# Designing a minibinder for a Clan AA aspartic protease

The target is a Clan AA aspartic protease from the TACK group.

Target sequence: MPVRVRVKIKSLKGFKVGETIETNSLLNTGYIGTSPEIIIPIKLAENLGLWPPPNDIVESVYDTAGGPIRFYTIKHGSTIQLVEEDTESGELPVDVVISPIEREVLLSDFVIGELGIIILNAYKGLWKLNNDPQEKIRYSKSPELW

Starting minibinder: QDDDDDDDDEYERFLMPFLQQMMSNPVHARRLQELLRRNPDASSEDDLYEALRQFFRDLLAHIRPVEDRPPPSQ

In silico complex, binder last:
């Protein structure tokens, strides 16, 4: 069962540097990387001024069990913050992977960890922040599609 | 409103090259073809796109970044 959290994404590149959008995002566990990444839909990329892509877009190559797969990526294309009613995280610069298929924002394991997110029960949608009081429980948000 | 239609066409145009990339790999092609065959009774495009999203999320859950490359010409 997926867990979703609310985030604020601020564009660092492209046609709308500084543009900020809040959206619910999916904690996409199991994706292991050496840098922070998020995956965003094309429509969100357009709203952030990241589509059409800026000149410094790259094609990131990922190994899979079936062989390599390639995605268009904007290195340090945005910052991301966790946003909750009672707190916000700092801004984390992230690579922005643009998906032709996804309709919601997906966060990699690296981003989940850097935002201080602890998943308590993925099936029930329960999570907390690393610095929450011991008994604090937060609940998954609903999907937000683009 | 033509811009909205152009956005949908652009989304599909971006999706098609991505699917062609998948079809060029025999393992991905077989998995994708099997997924498409299993949805002949799902006459809804939404059901097909949801299956494709799950397929790619499963790929992403077990991948490792290897390298970055310049974008392809075009």
């Amino acid at each position: 069962m997926p867990v979703r959290v609310r985030v604020k994404i601020k564009s660092l590149k492209g046609f709308k540097v500084g543009e900020t959008i809040e959206t619910n995002s999916l904690l996409n566990t199991g994706y292991i990387g050496t840098s922070p990444e998020i995956i965003i839909p094309i429509k969100l990329a357009e709203n952030l001024g990241l589509w059409p892509p800026p000149n410094d877009i790259v094609e990131s190559v990922y190994d899979t069990a079936g062989g390599p797969i390639r995605f268009y990526t904007i290195k340090h294309g945005s910052t991301i913050q966790l946003v909750e009613e009672d707190t916000e995280s700092g801004e984390l610069p992230v690579d922005v992977v643009i998906s032709p298929i996804e309709r919601e924002v997906l966060l990699s394991d690296f981003v989940i960890g850097e935002l201080g997110i602890i998943i308590l029960n993925a099936y029930k949608g329960l999570w907390k922040l690393n610095n929450d009081p011991q008994e604090k429980i937060r609940y998954s948000k609903s999907p937000e599609l683009w | 409103q033509d811009d909205d239609d152009d956005d949908d066409d652009e989304y599909e145009r971006f999706l098609m090259p991505f699917l062609q990339q998948m079809m060029s790999n025999p393992v991905h092609a077989r998995r994708l073809q099997e997924l498409l065959r299993r949805n002949p009774d799902a006459s809804s495009e939404d059901d097909l796109y949801e299956a494709l999203r799950q397929f790619f999320r499963d790929l992403l859950a077990h991948i490792r970044p290897v390298e970055d490359r310049p974008p392809p010409s075009q």

Every structure and effect on binding described here is a computed prediction, not a measurement.

## Trial 1: F56W

Replacing F56 with tryptophan in the binder's third helix is expected to make no real difference to binding. The phenylalanine rests against target I101. The larger ring yields no reliable model of the complex, so its contacts cannot be read. The starting sequence remains the working design.

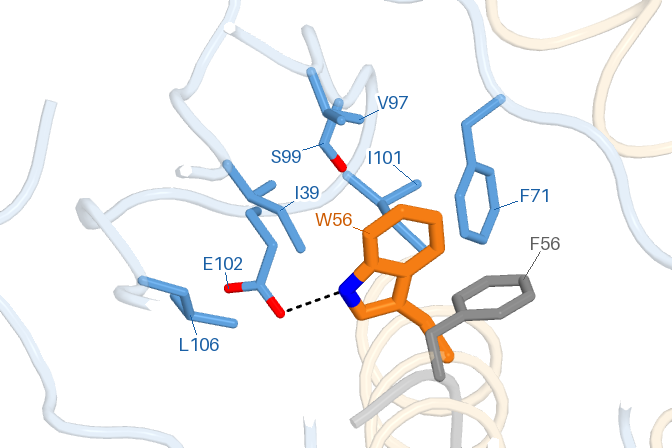
F56W near target F71, I101 and E102, with the old side chain in gray, the new one in orange and target residues in blue. In every panel, a dashed line is a polar contact in that particular model; the description keeps to bonds found in a majority of the models.

## Trial 2: F18M, R53D and E67K

Together, F18M, R53D and E67K are expected to hurt, and they are dropped. In the first helix, binder F18 lies against target F71, P100 and I101. Binder R53, in the third helix, hydrogen-bonds to the backbone of target I101, while E67, in the binder's strand, has no lasting contact. The variant cannot be placed with confidence, so the lost ring and the two charge reversals all remain suspects.

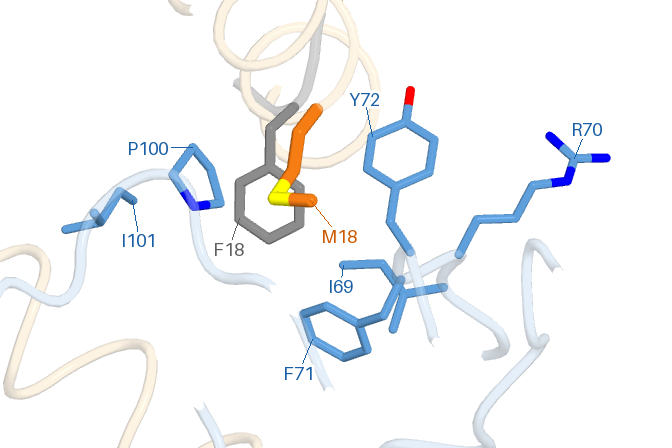
F18M beside target F71, P100 and I101.

## Trial 3: P70H

P70H, in the binder's tail loop, is expected to be neutral. The proline has no stable partner, and the histidine only grazes target E59, probably too lightly to matter. The working design keeps P70.

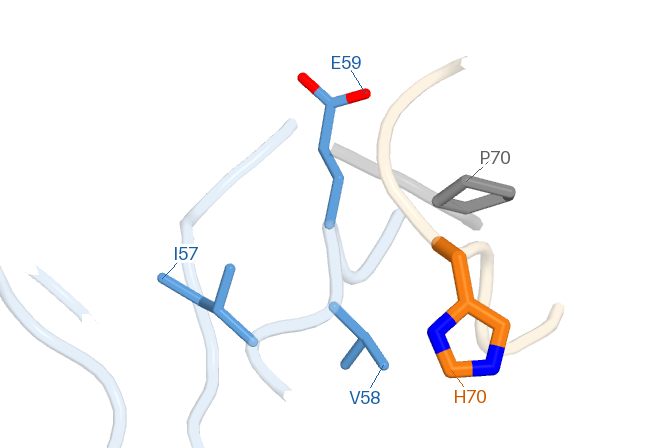
P70H with target I57, V58 and E59.

## Trial 4: F14L

With F14L in the first helix, predicted binding stays about level. Phenylalanine touches target I42, W51, Y72, I98 and P100, whereas the smaller leucine reaches only I42, W51 and P100. Partial filling of this hydrophobic pocket seems to serve about as well here, but the replacement is not kept.

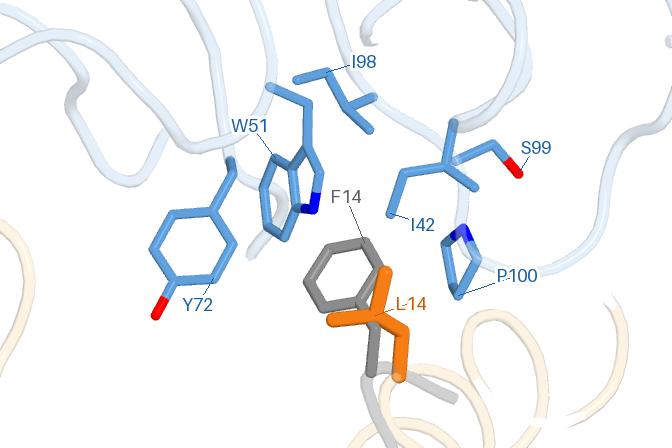
F14L among target I42, W51, Y72, I98 and P100.

## Trial 5: P65K

P65K, in the binder's strand, is expected to help. Proline sits against target G33 and Y62. Lysine keeps the Y62 contact, forms a salt bridge with target E37 and makes a backbone hydrogen bond with target I32, though it also comes near the positive target K75.

Proline has no backbone NH and restricts the shape of a strand. The gain may therefore come from a freer backbone as well as from the new charge pair. K65 enters the working design.

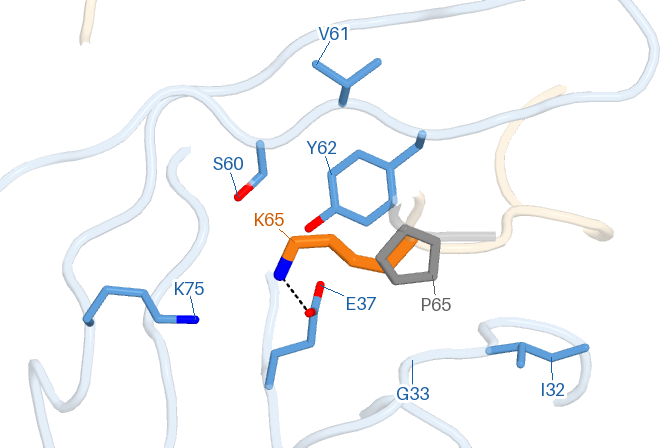
P65K with target I32, E37, Y62 and K75.

## Trial 6: E10Y, F14Y and P17D

This trial combines E10Y, F14Y and P17D in the first helix, and the set is expected to help. Binder E10 has no persistent contact, whereas Y10 lies against target W51 and P52. In the current working design, F14 touches only target I42 and W51. Y14 also reaches target Y72, I98 and P100, and hydrogen-bonds to the backbones of Y72 and I98.

Tyrosine plausibly suits this pocket because its ring covers nonpolar surface while its hydroxyl can find backbone partners. Binder position 17 stays off the target, although removing a proline could steady the helix. The credit cannot be divided, and all three replacements carry forward.

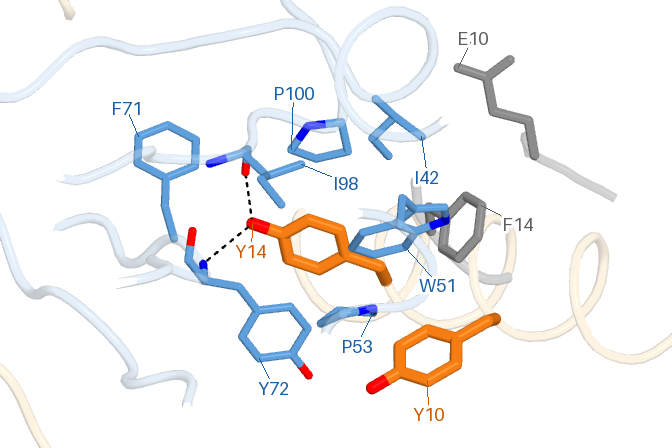
F14Y and E10Y near target I42, W51, Y72, I98 and P100.

## Trial 7: E67S

No appreciable change is expected from E67S in the binder's strand. Glutamate now touches target V61 and pairs with it through a backbone hydrogen bond. Serine loses the packing but keeps the bond, suggesting that the backbone does the useful work here. E67 stays.

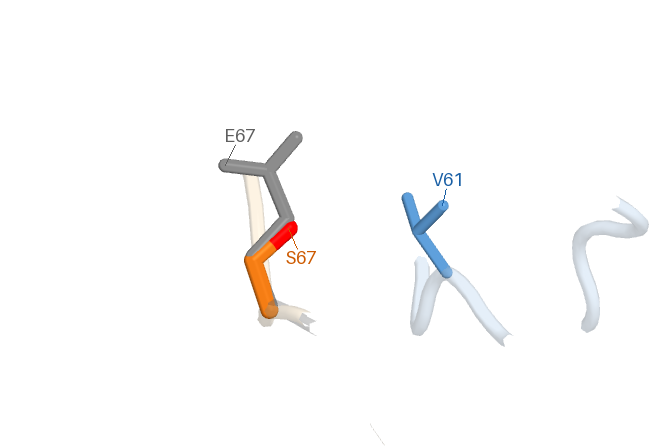
E67S next to target V61.

## Trial 8: Y10F, L60M and R69G

Y10F, L60M and R69G are expected to hurt as a group. In the first helix, F10 keeps tyrosine's contacts with target W51 and P52 and adds P53. In the third helix, L60 touches target I39, F71 and E102 and has a backbone hydrogen bond to N28. Methionine retains only I39 of these, adding target Y31.

In the strand, G69 preserves the backbone pairing with target E59 but loses arginine's salt bridge to it and the packing on target E59 and V61. Glycine may also loosen the strand. Positions 60 and 69 look the likelier causes, but neither is isolated, and the working design is unchanged.

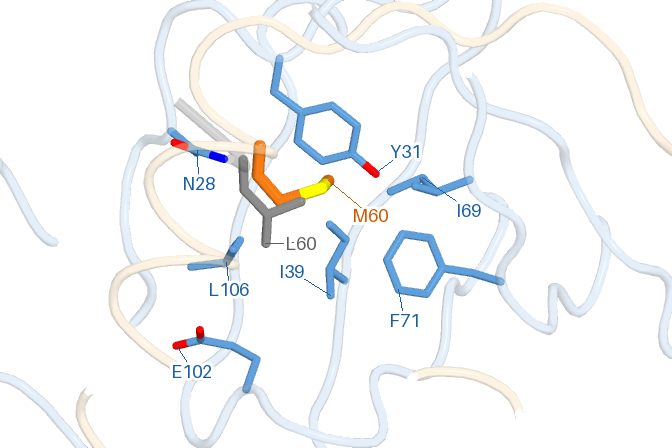
L60M with target N28, Y31, I39, F71 and E102.

## Trial 9: Y10W

Y10W, in the first helix, is expected to neither help nor hurt. Tryptophan covers target W51 and P52, as tyrosine does, and extends to P53. This patch appears to accept a larger ring without rewarding it, so Y10 remains.

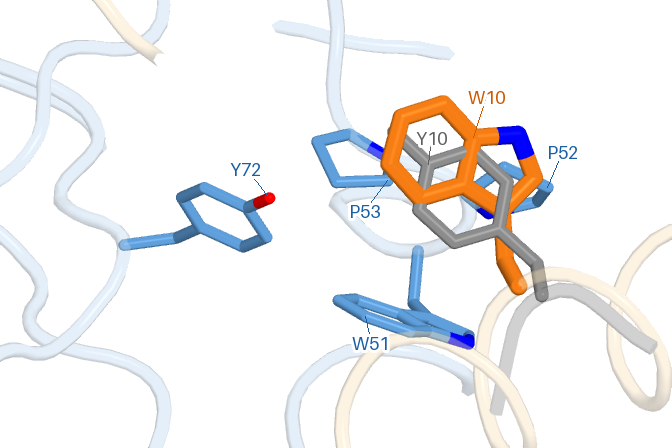
Y10W against target W51, P52 and P53.

## Trial 10: D3L, Y11W and P71V

Making D3L, Y11W and P71V together leaves predicted binding much as it is. In the binder's first helix, position 3 stays clear of the target, and either ring at position 11 touches target I42. In the tail, valine keeps proline's contact with target I57 and adds V58 and Y72. The extra contacts bring no net benefit, and none of the three replacements is adopted.

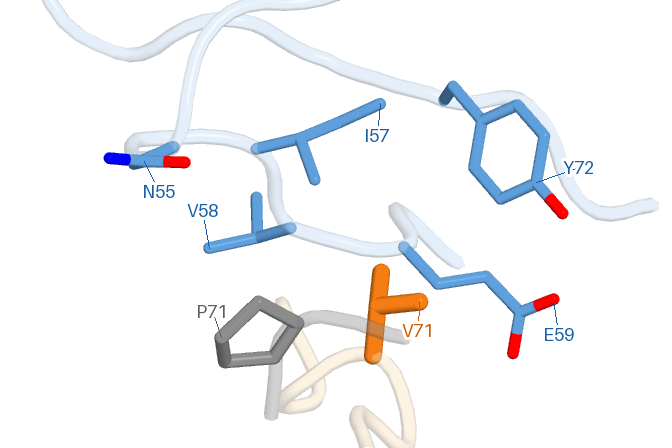
P71V near target I57, V58 and Y72.

## Trial 11: D68L

D68L, in the binder's strand, is expected to hurt. Aspartate touches target V58, hydrogen-bonds to target S60 and forms a salt bridge with target K75. Leucine lies against S60 and K75 but can make neither polar interaction.

Since this replacement is made alone, it is good evidence that the site prefers aspartate. The likely reason is that a hydroxyl and a positive amine are poorly served by a hydrocarbon neighbour. The working design retains D68.

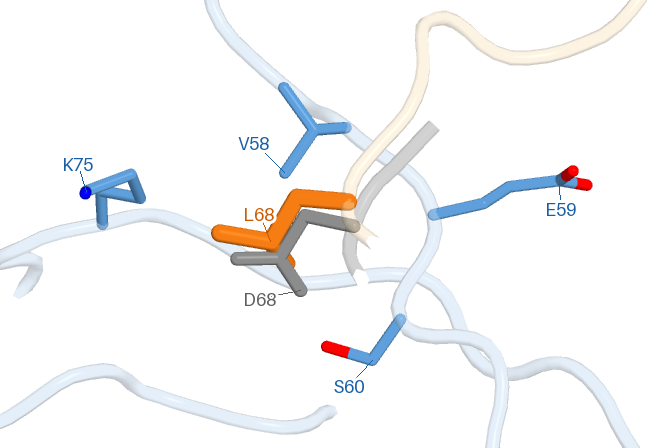
D68L beside target V58, S60 and K75.

## Trial 12: D47E

The expected effect of D47E, in the third helix, is negligible. Neither acid makes steady contact with the target, so lengthening the side chain probably changes little that the target can sense. D47 is kept.

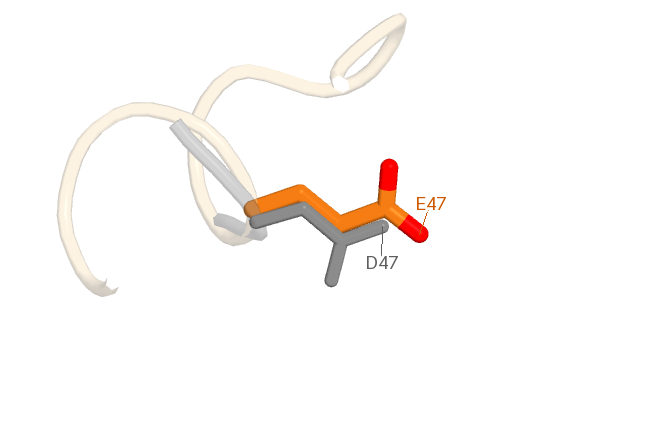
D47E, with no target residue close enough to be drawn.

## Trial 13: L59M

L59M, also in the third helix, is expected to leave binding about the same. Leucine touches target T64, and the more flexible methionine reaches both T64 and I69. Either nonpolar side chain seems adequate, and the working design continues with L59.

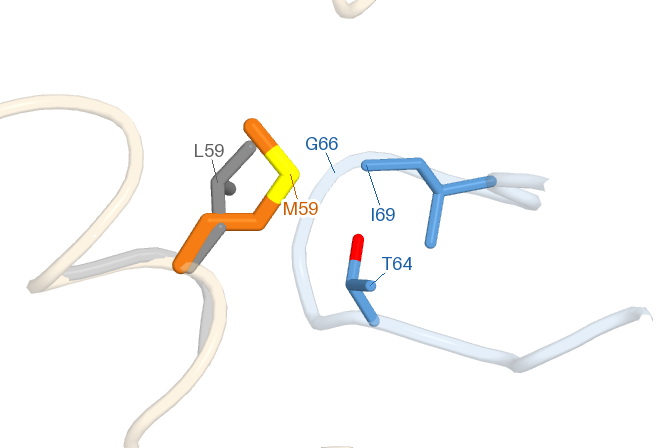
L59M with target T64, G66 and I69.

## Trial 14: Y14W, I63L and R69V

The combination of Y14W, I63L and R69V is expected to hurt badly and is discarded. Binder Y14 fills the first helix's pocket and bonds to the backbones of target Y72 and I98. Binder I63, in the loop before the strand, pairs with the backbones of target G30 and I32 and touches Y31, Y62 and T64. Binder R69 holds target E59 from the strand.

No trustworthy pose emerges for the variant, so any explanation is tentative. Tryptophan may crowd the pocket, leucine may fit the loop differently, and valine cannot form a salt bridge.

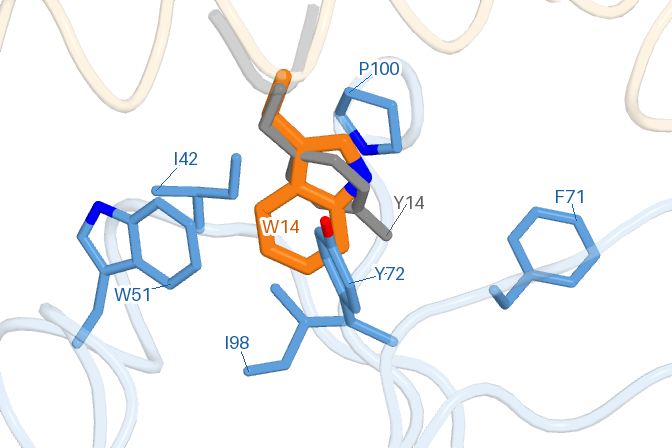
Y14W among target I42, W51, Y72, I98 and P100.

## Trial 15: Y10W, R53K and R69E

Here Y10W is joined by R53K and R69E, and the result is expected to hurt. Binder W10 again covers target W51, P52 and P53. In the third helix, R53 rests on target I101 and R103, whereas lysine only brushes target I101, E102 and L145. In the strand, E69 loses all of arginine's steady contacts, including the salt bridge and backbone pairing with target E59.

Repulsion between the two glutamates is a plausible cause. Y10W is neutral alone, which points toward the other two replacements without separating them. None carries forward.

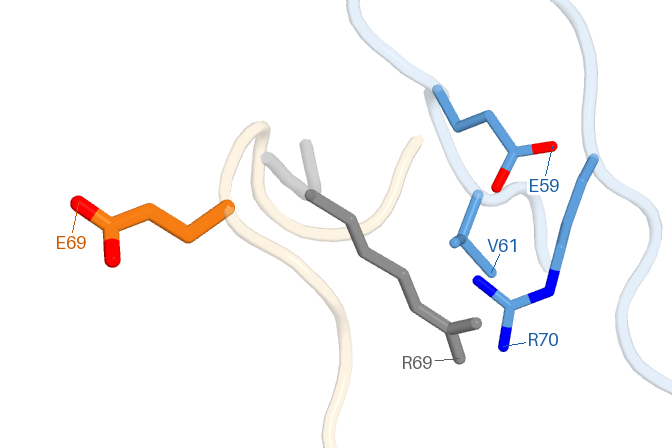
R69E near target E59, V61 and R70.

## Trial 16: F56S

F56S, in the third helix, is expected to help greatly. Serine keeps phenylalanine's contact with target I101 and adds a hydrogen bond to target E102. The surroundings adjust too: binder F55 now meets target I101, and binder R53 moves from target R103 to L145. Binder L15 loses its contact with I101.

A small hydroxyl side chain may let the helix settle against this target loop while giving the glutamate a partner. That reading fits the earlier tryptophan trial, in which one bulky ring replaces another without benefit. S56 joins the working design.

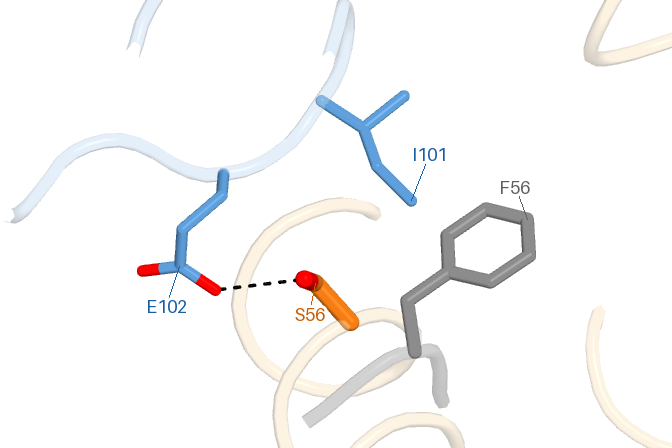
F56S beside target I101 and E102.

## Trial 17: Q1N

Q1N, at the binder's N-terminus, is expected to have essentially no effect. Neither amide engages the target in a lasting way, and Q1 stays.

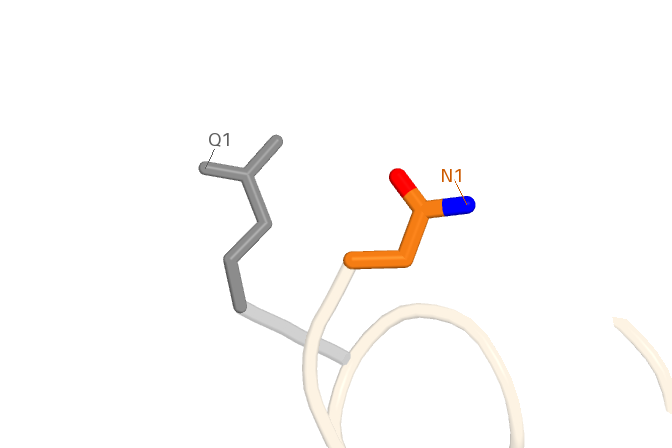
Q1N, with the old binder laid onto the new pose and no target residue close enough to be drawn.

## Trial 18: D4S

Predicted binding holds steady with D4S, early in the first helix. Both side chains stay off the target, so this charge seems unimportant to the interface. The replacement is set aside.

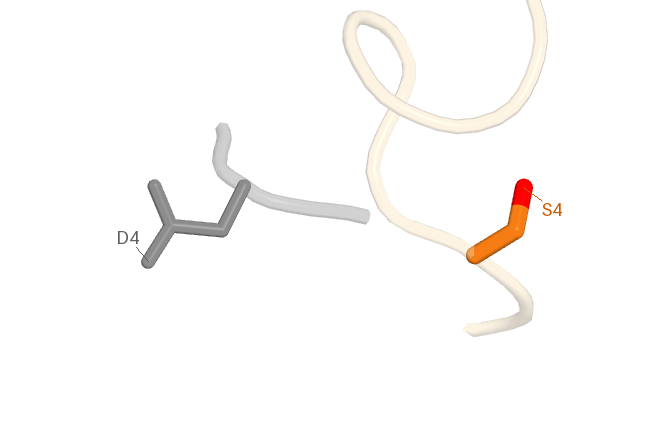
D4S, shown by laying the old binder onto the new pose, with no target residue near enough to draw.

## Trial 19: D7S

D7S, in the first helix, is expected to make little difference. Aspartate touches target P52 and sits near the like-charged target E46. Serine keeps the P52 contact, hydrogen-bonds to E46 and gains a backbone hydrogen bond to target W51. The chemistry looks more favorable, so the contacts do not explain the flat outcome. D7 remains.

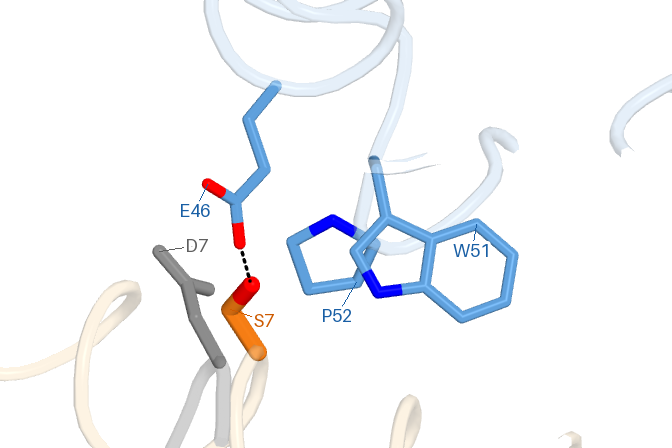
D7S with target E46, W51 and P52.

## The final design

The best design overall is the one reached in trial 16, carrying E10Y, F14Y, P17D, F56S and P65K. Its interface is modelled with confidence, and it is predicted to bind far better than the starting design.

Final sequence: QDDDDDDDDYYERYLMDFLQQMMSNPVHARRLQELLRRNPDASSEDDLYEALRQFSRDLLAHIRKVEDRPPPSQ

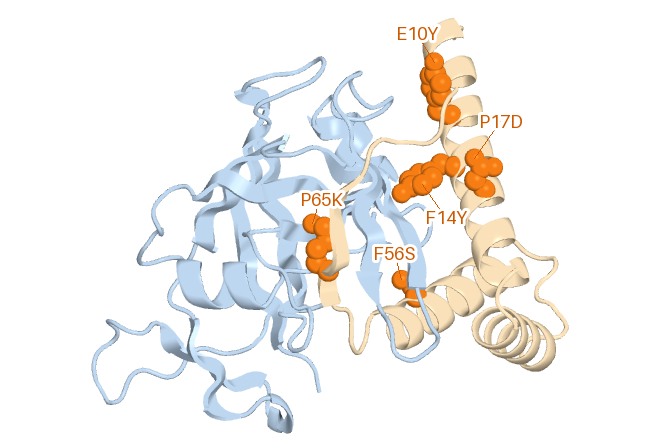
The whole final complex, with the target in pale blue, the binder in pale orange and side chains that differ from the start as orange spheres.

## What this target wants from a binder

Along the binder's first helix, the predictions favor aromatic side chains on the target's nonpolar surface. Position 10 accepts tyrosine or tryptophan against target W51 and P52. Y14 combines packing with hydrogen bonds to the backbones of target Y72 and I98, though its benefit is seen only alongside other replacements. F18 covers target F71, P100 and I101.

In the third helix, they favor small, polar serine over phenylalanine at position 56, beside target I101 and E102. Leucine or methionine serves at 59, while L60 sits against target I39, F71 and L106. Binder R53 and R57 pair with target E104, and R57 also with E102.

From binder I63 through the strand, they favor backbone pairing supported by complementary charges: K65 with target E37, D68 with target S60 and K75, and R69 with target E59. The evidence for R69 is less direct, since every variant lacking it fares worse but also carries other replacements.

The predictions argue against a bulky ring at binder position 56, proline at 65 and leucine at 68. They also suggest caution with tryptophan at 14 and with replacing F18, R53, L60 or I63, all tried only in combinations. The replacements tried at the binder's two ends offer no expected gain, and extra contacts alone do not reliably improve predicted binding.